Q: The target is a transposase putative helix-turn-helix domain-containing protein from Actinomycetes.

Target sequence: MRTAYKVRVYPTAEQAAVLNRTFGCVRLVWNTVLAWRQARYRVEGVTTSYAQTDRYLTELKRDGGHDFLYEVSSVPLQQTLRHQHTAFVKDPQPAPSGA

Starting minibinder: SEKEYIRSLISALRRVLDLLIKIVKEQVGDKELVRDFRREVMKRYGKISKKWLKMSANDVMNEAFSFNDKLMEKIRKDGGIEIITILELLEPLI

Modelled complex:
């Protein structure tokens, strides 16, 4: 059985994009918003609120280059930002999580 | 809530695995092999789902991103992936 499992499959470019994008939306929102929060902490000395990050996500959706964000529910993206806020308040410059 | 976020990540993992199974079904003619592969994937998915519901959201997120990175690296480097490698990438998450 395991020798038979050495069969190789080849996703199309579109299938590979979907495989990547499924987690990619969550990662992009996490990384982009975290970078913005860290820059504001460095420049202004303030810890951004969840409401400010939620507003920033709305701006990202509005201003181009992120069309795939409209393809997902805002709830998982908002949940990502709620969790990020908890982590950010504890450590405003957390180590990157596999980015 | 934290649990809602974890469930959304579990759902995202399911969507990735369903697409991988679909690709295997399209390209592998041995139907018994495909059925066995699907069973092995879903068995691991069940164990991972149970584990993730007991973890912090941050740890779940790190596992999900690490899995996806490794998956996409294999596909990008080789243009494809051996179906055993899919099972091997899931195993550390159990």
């Amino acid at each position: 059985m395991r020798t038979a499992y050495k069969v190789r499959v080849y996703p199309t470019a579109e299938q590979a994009a979907v495989l990547n994008r499924t987690f990619g939306c969550v990662r992009l929102v996490w990384n982009t918003v975290l970078a913005w929060r860290q820059a504001r902490y460095r420049v202004e000395g303030v810890t951004t609120s969840y409401a400010q990050t939620d507003r920033y996500l709305t701006e990202l959706k509005r201003d181009g280059g992120h069309d795939f964000l409209y393809e997902v529910s805002s709830v998982p993206l908002q949940q990502t930002l709620r969790h990020q806020h908890t982590a950010f308040v504890k450590d405003p410059q957390p180590a990157p999580s596999g980015a | 809530s934290e649990k809602e976020y974890i469930r959304s990540l579990i759902s995202a993992l399911r969507r990735v695995l369903d697409l991988l199974i679909k690709i295997v079904k399209e390209q592998v003619g041995d139907k018994e092999l495909v059925r066995d592969f699907r069973r092995e994937v879903m068995k691991r998915y069940g164990k991972i789902s149970k584990k993730w519901l007991k973890m912090s959201a941050n740890d779940v997120m790190n596992e999900a991103f690490s899995f996806n990175d490794k998956l996409m690296e294999k596909i990008r480097k080789d243009g494809g992936i051996e179906i055993i490698t899919i099972l091997e990438l899931l195993e550390p998450l159990i």

A: Every structure and change in binding described here is predicted rather than measured.

Q: The first design has V to M at position 16, which touches target T22 and F23, and G to S at position 80, whose backbone hydrogen-bonds to target R8. Would it bind better or worse?

A: Better, by prediction, so both mutations carry forward. M16 also reaches target L19, while S80 bonds to R8 and meets Y10. Fuller packing probably helps, though neither mutation is tested alone.

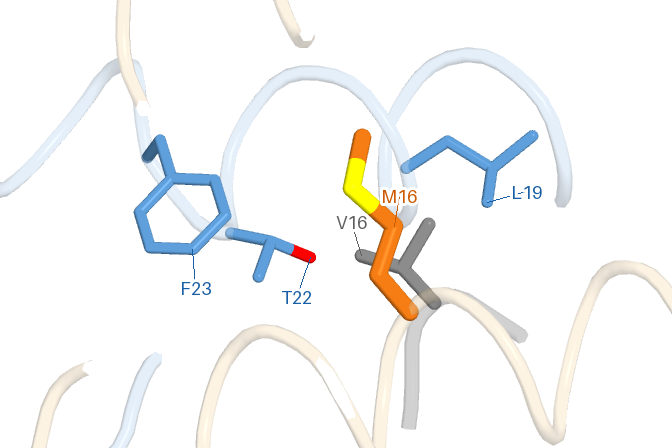
V to M at position 16 beside target L19, T22 and F23, with the old side chain gray, the new orange and the target blue. Dashes in these pictures mark polar contacts in a single prediction; some don't hold up in repeat predictions, and the text doesn't count them.

Q: How is binding affected by L to Q at position 33, N to H at 68 and D to I at 69? On the target, L33 touches A4 and Y5, N68 contacts N20 and F23, and D69 forms a salt bridge with R27.

A: Negatively, as modelled. Q33 loses target Y5 and I69 hardly reaches R27, although H68 still makes hydrogen bonds. The lost packing and charge pair may both matter.

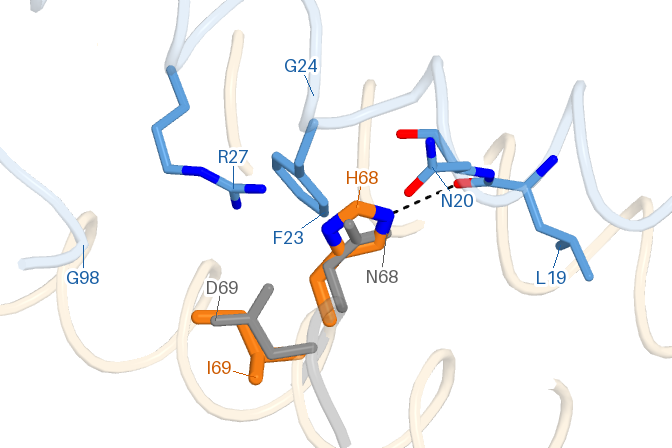
N to H at position 68 and D to I at 69, near target N20, F23 and R27.

Q: Next come L to K at position 20, L to D at 33 and E to D at 82. The originals contact target L19, A4 and Y5, and K6 and R8, respectively. Should this bind worse than the best design so far?

A: Yes, it is predicted to be far worse. K20 sits against target L19, D33 largely loses contact, and D82 keeps only the R8 interaction. Putting charges against nonpolar surfaces is the likely cost.

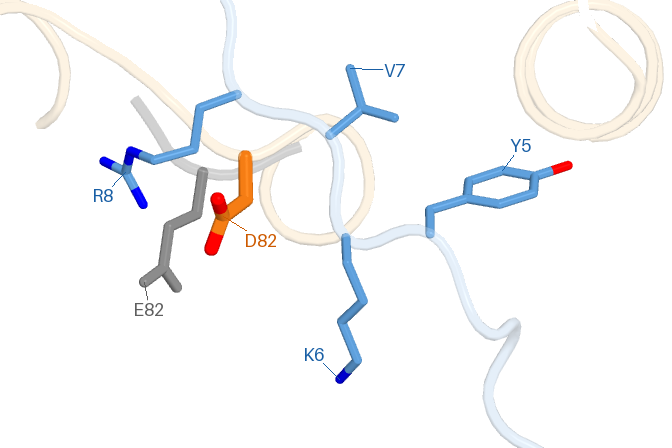
E to D at position 82, near target K6 and R8.

Q: What is the expected effect of R to I at position 44, G to Q at 79 and E to M at 82? R44 grazes target M1, G79 grazes target Y10 and P11, and E82 pairs with target R8.

A: Essentially none is expected, so they aren't kept. I44 and Q79 stay peripheral. M82 lies along target K6, V7 and R8, perhaps offsetting the lost salt bridge.

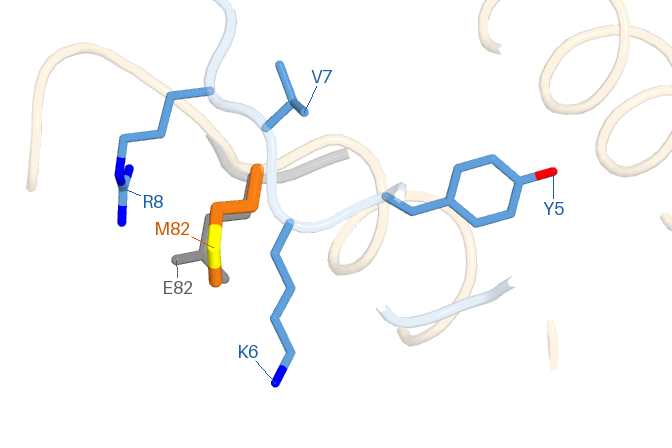
E to M at position 82, near target K6, V7 and R8.

Q: Would binding be better or worse after S to N at position 1, M to W at 16 and N to F at 68? S1 has no steady partner, M16 touches target L19, T22 and F23, and N68 hydrogen-bonds to target N20.

A: Much worse, the prediction says. W16 keeps those neighbours, but binder L19 loses target V18 and L19, suggesting crowding. F68 also gives up the hydrogen bonds.

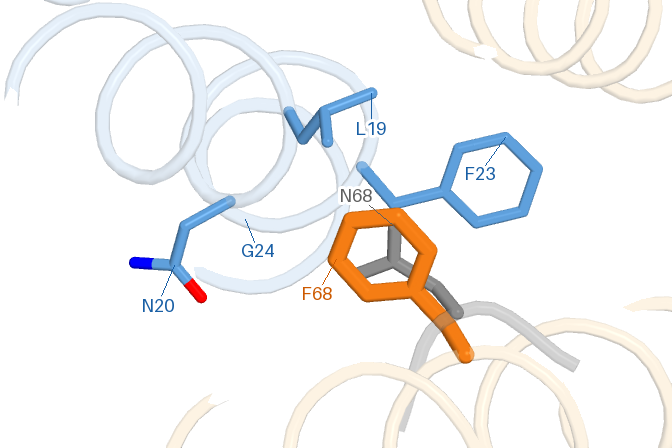
N to F at position 68, near target N20 and F23.

Q: How is binding affected by L to N at position 13, M to F at 16 and L to N at 20? Together the originals cover target L19, T22 and F23.

A: Very negatively, by prediction. No reliable bound arrangement emerges, so the new contacts are unknown. Replacing two leucines with polar residues plausibly spoils the first helix's hydrophobic face.

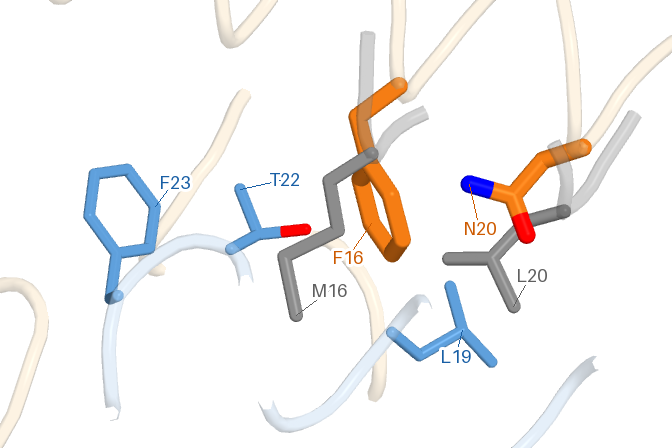
M to F at position 16 and L to N at 20, overlaid on the earlier pose beside target L19, T22 and F23.

Q: Should S to F at position 8, N to H at 58 and M to F at 61 weaken binding? S8 touches target Q79, N58 skims target W30 and H83, and M61 rests on that tryptophan.

A: Yes, predicted binding falls. F8 meets target V26 and P76, H58 meets W30, and F61 meets V26 and W30. Binder L13 loses target F23, so the added rings may disturb existing packing.

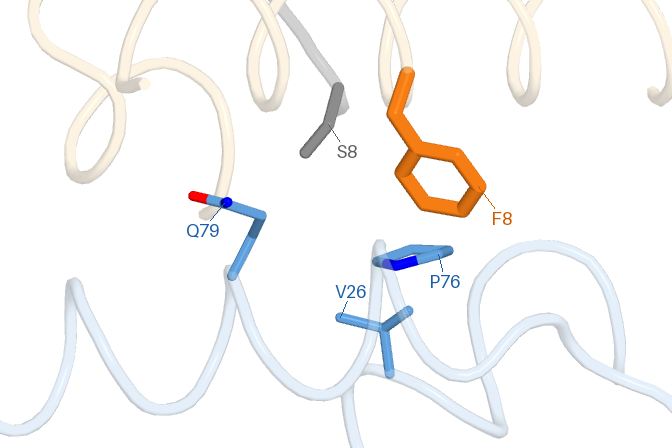
S to F at position 8, near target V26, P76 and Q79.

Q: What is expected from I to K at position 84, which touches target M1, Y5 and K6?

A: No real change is expected. K84 retains only target Y5, including the hydrogen bond between their backbones, which may matter more than the side chain.

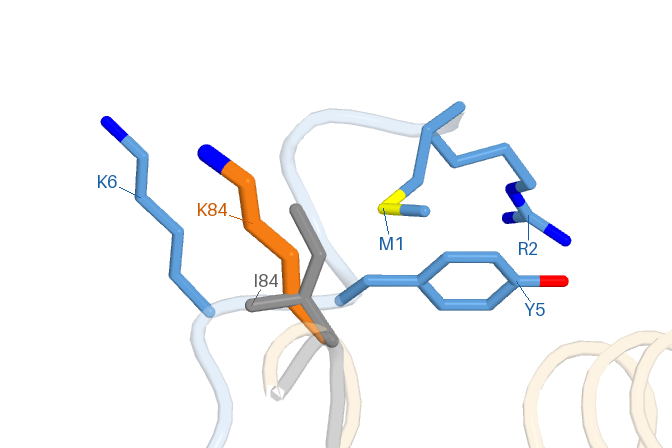
I to K at position 84, near target M1, Y5 and K6.

Q: And with I to V at position 84, starting from those same contacts, is binding better or worse?

A: Neither, it is predicted to be similar. V84 keeps the same partners and backbone bond, again suggesting a tolerant position. Isoleucine stays.

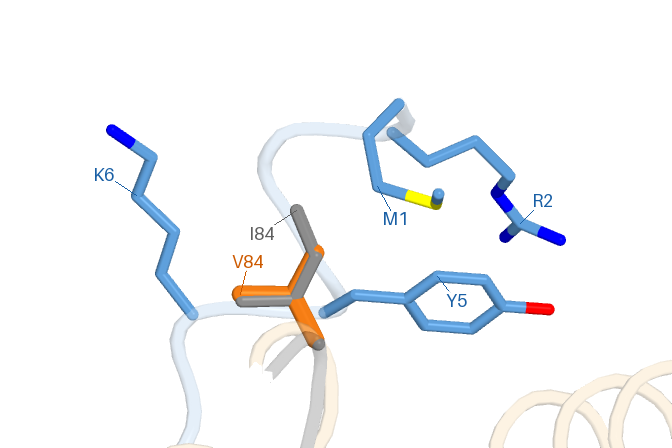
I to V at position 84, near target M1, Y5 and K6.

Q: How is binding affected by S to Y at position 8, beside target Q79, and I to M at 83, which rests against target Y5 and V9?

A: Negatively, as computed. M83 keeps its backbone bonds but trades target V9 for V7. Y8 reaches target V26 and P76, and binder L13 again loses target F23. That repetition casts suspicion on a ring at position 8, without isolating it.

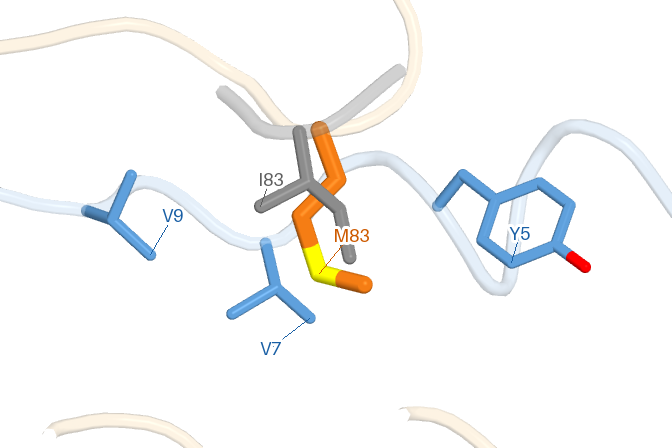
I to M at position 83, near target Y5, V7 and V9.

Q: Should E to M at position 82 alone, removing the salt bridge to target R8, make binding worse?

A: No, it is predicted to match the best design so far. M82 still lies against target K6 and R8, so the charge seems dispensable.

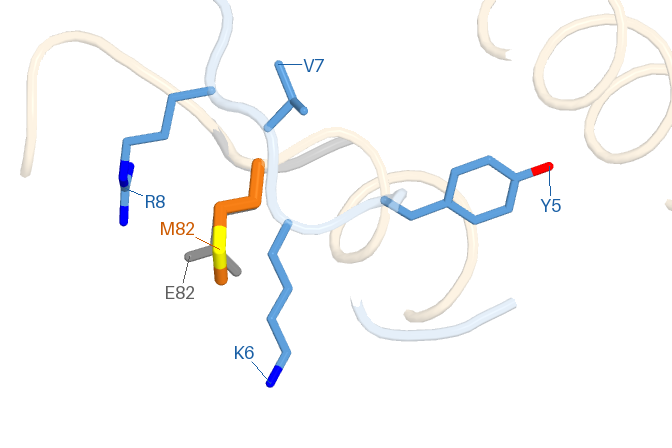
E to M at position 82, beside target K6 and R8.

Q: What is the expected effect of D to E at position 36, S to G at 80 and I to V at 84? On the target, D36 pairs with R2, S80 contacts R8 and Y10, and I84 touches M1, Y5 and K6.

A: Binding is expected to stay level, and none is kept. E36 bonds to target Y5 instead, while the G80 and V84 backbones hold target R8 and Y5. The serine appears inessential.

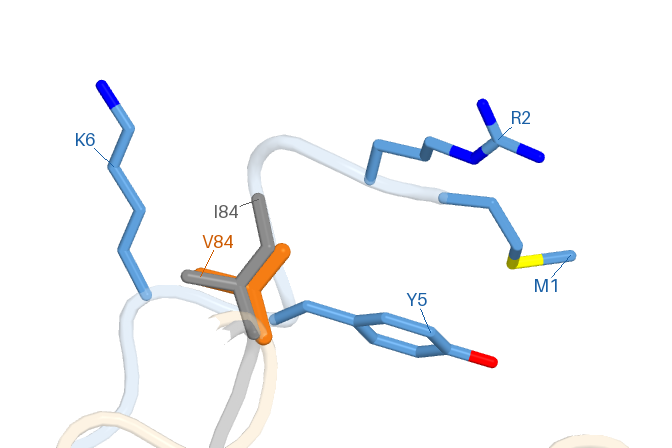
I to V at position 84, beside target M1, R2, Y5 and K6.

Q: Would binding be better or worse after M to E at position 61, which leans on target W30?

A: Better, by prediction, and it carries forward. E61 only brushes target R27, but the first helix's contacts shift: binder E4 gains target H83 and T86, while binder Y5 leaves target Q79 and T80. Attraction to R27 may contribute, though the local contacts don't explain the gain.

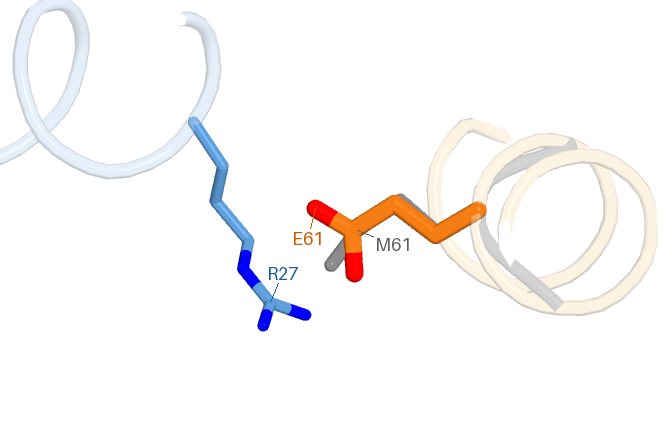
M to E at position 61 near target R27, with the old binder laid onto the new pose.

Q: How is binding affected by I to N at position 83, which touches target Y5 and V9 and shares a backbone bond with V7?

A: It isn't, really, in the prediction. N83 hydrogen-bonds to the backbone of target Y5 and V7, perhaps compensating for lost packing. Isoleucine stays.

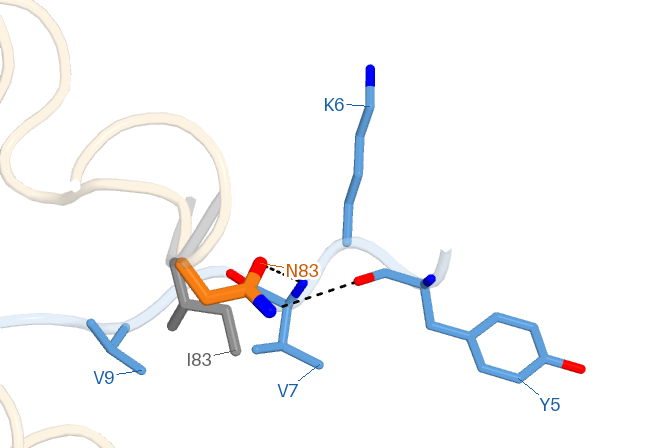
I to N at position 83, near target Y5, V7 and V9.

Q: Should R to N at position 15, F to D at 65 and D to N at 78 weaken binding? On the target, R15 contacts S73, V75 and P76, F65 touches F23, G24 and R27, and D78 pairs with R8.

A: No, predicted binding improves, and all three are kept. N15 touches target P76 and bonds to Q79, D65 forms a salt bridge with target R27, and N78 mostly releases target R8. The new polar contacts may outweigh the losses, but the credit can't be divided.

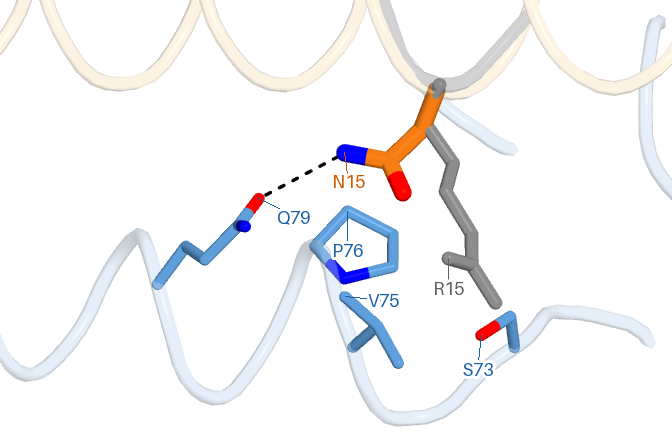
R to N at position 15, near target S73, V75, P76 and Q79.

Q: What is expected from Y to Q at position 5, S to N at 11 and L to M at 87? The originals contact target R27 and W30, Q79 and H83, and Y5, respectively.

A: No appreciable effect is expected, so they aren't kept. Q5, N11 and M87 retain target W30, Q79 and Y5, respectively, which apparently suffices.

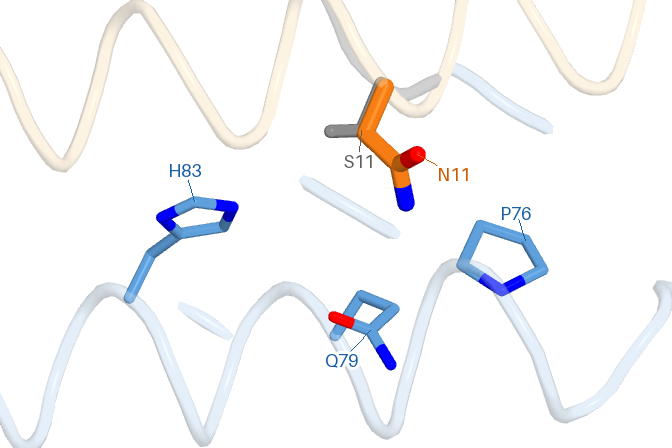
S to N at position 11, near target P76, Q79 and H83.

Q: Which design is best overall?

A: The one carrying N15, M16, E61, D65, N78 and S80, predicted to bind far better than the start: SEKEYIRSLISALRNMLDLLIKIVKEQVGDKELVRDFRREVMKRYGKISKKWLKMSANDVENEADSFNDKLMEKIRKNGSIEIITILELLEPLI

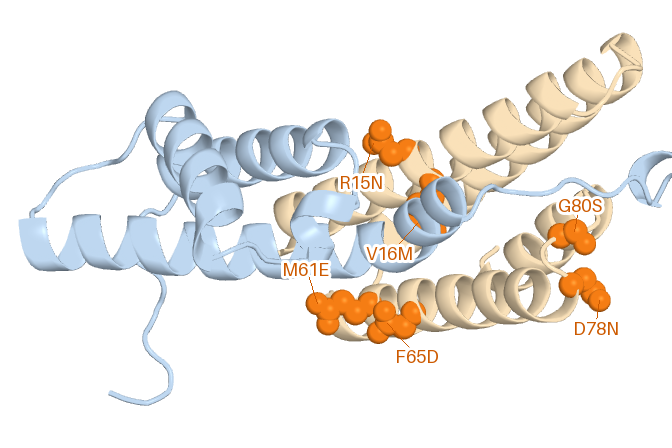
The final complex, with the target pale blue, the binder pale orange and mutated side chains as orange spheres.

Q: What does this target want from a binder?

A: The predictions favor hydrophobic residues at binder positions 13, 16 and 20 against target L19, T22 and F23, and leucine at 33 against target A4 and Y5. They favor acidic residues at 61 and 65 near target R27, and small hydrogen-bonding side chains at 15 and 68. Binder positions 81, 83 and 84 hold target V9, V7 and Y5 through backbone bonds, and 82 to 84 tolerate some side-chain changes.

They disfavor polar or charged replacements for the leucines at 13, 20 and 33, and aromatic rings at 8, 16 and 68, although those warnings all come from designs with several mutations.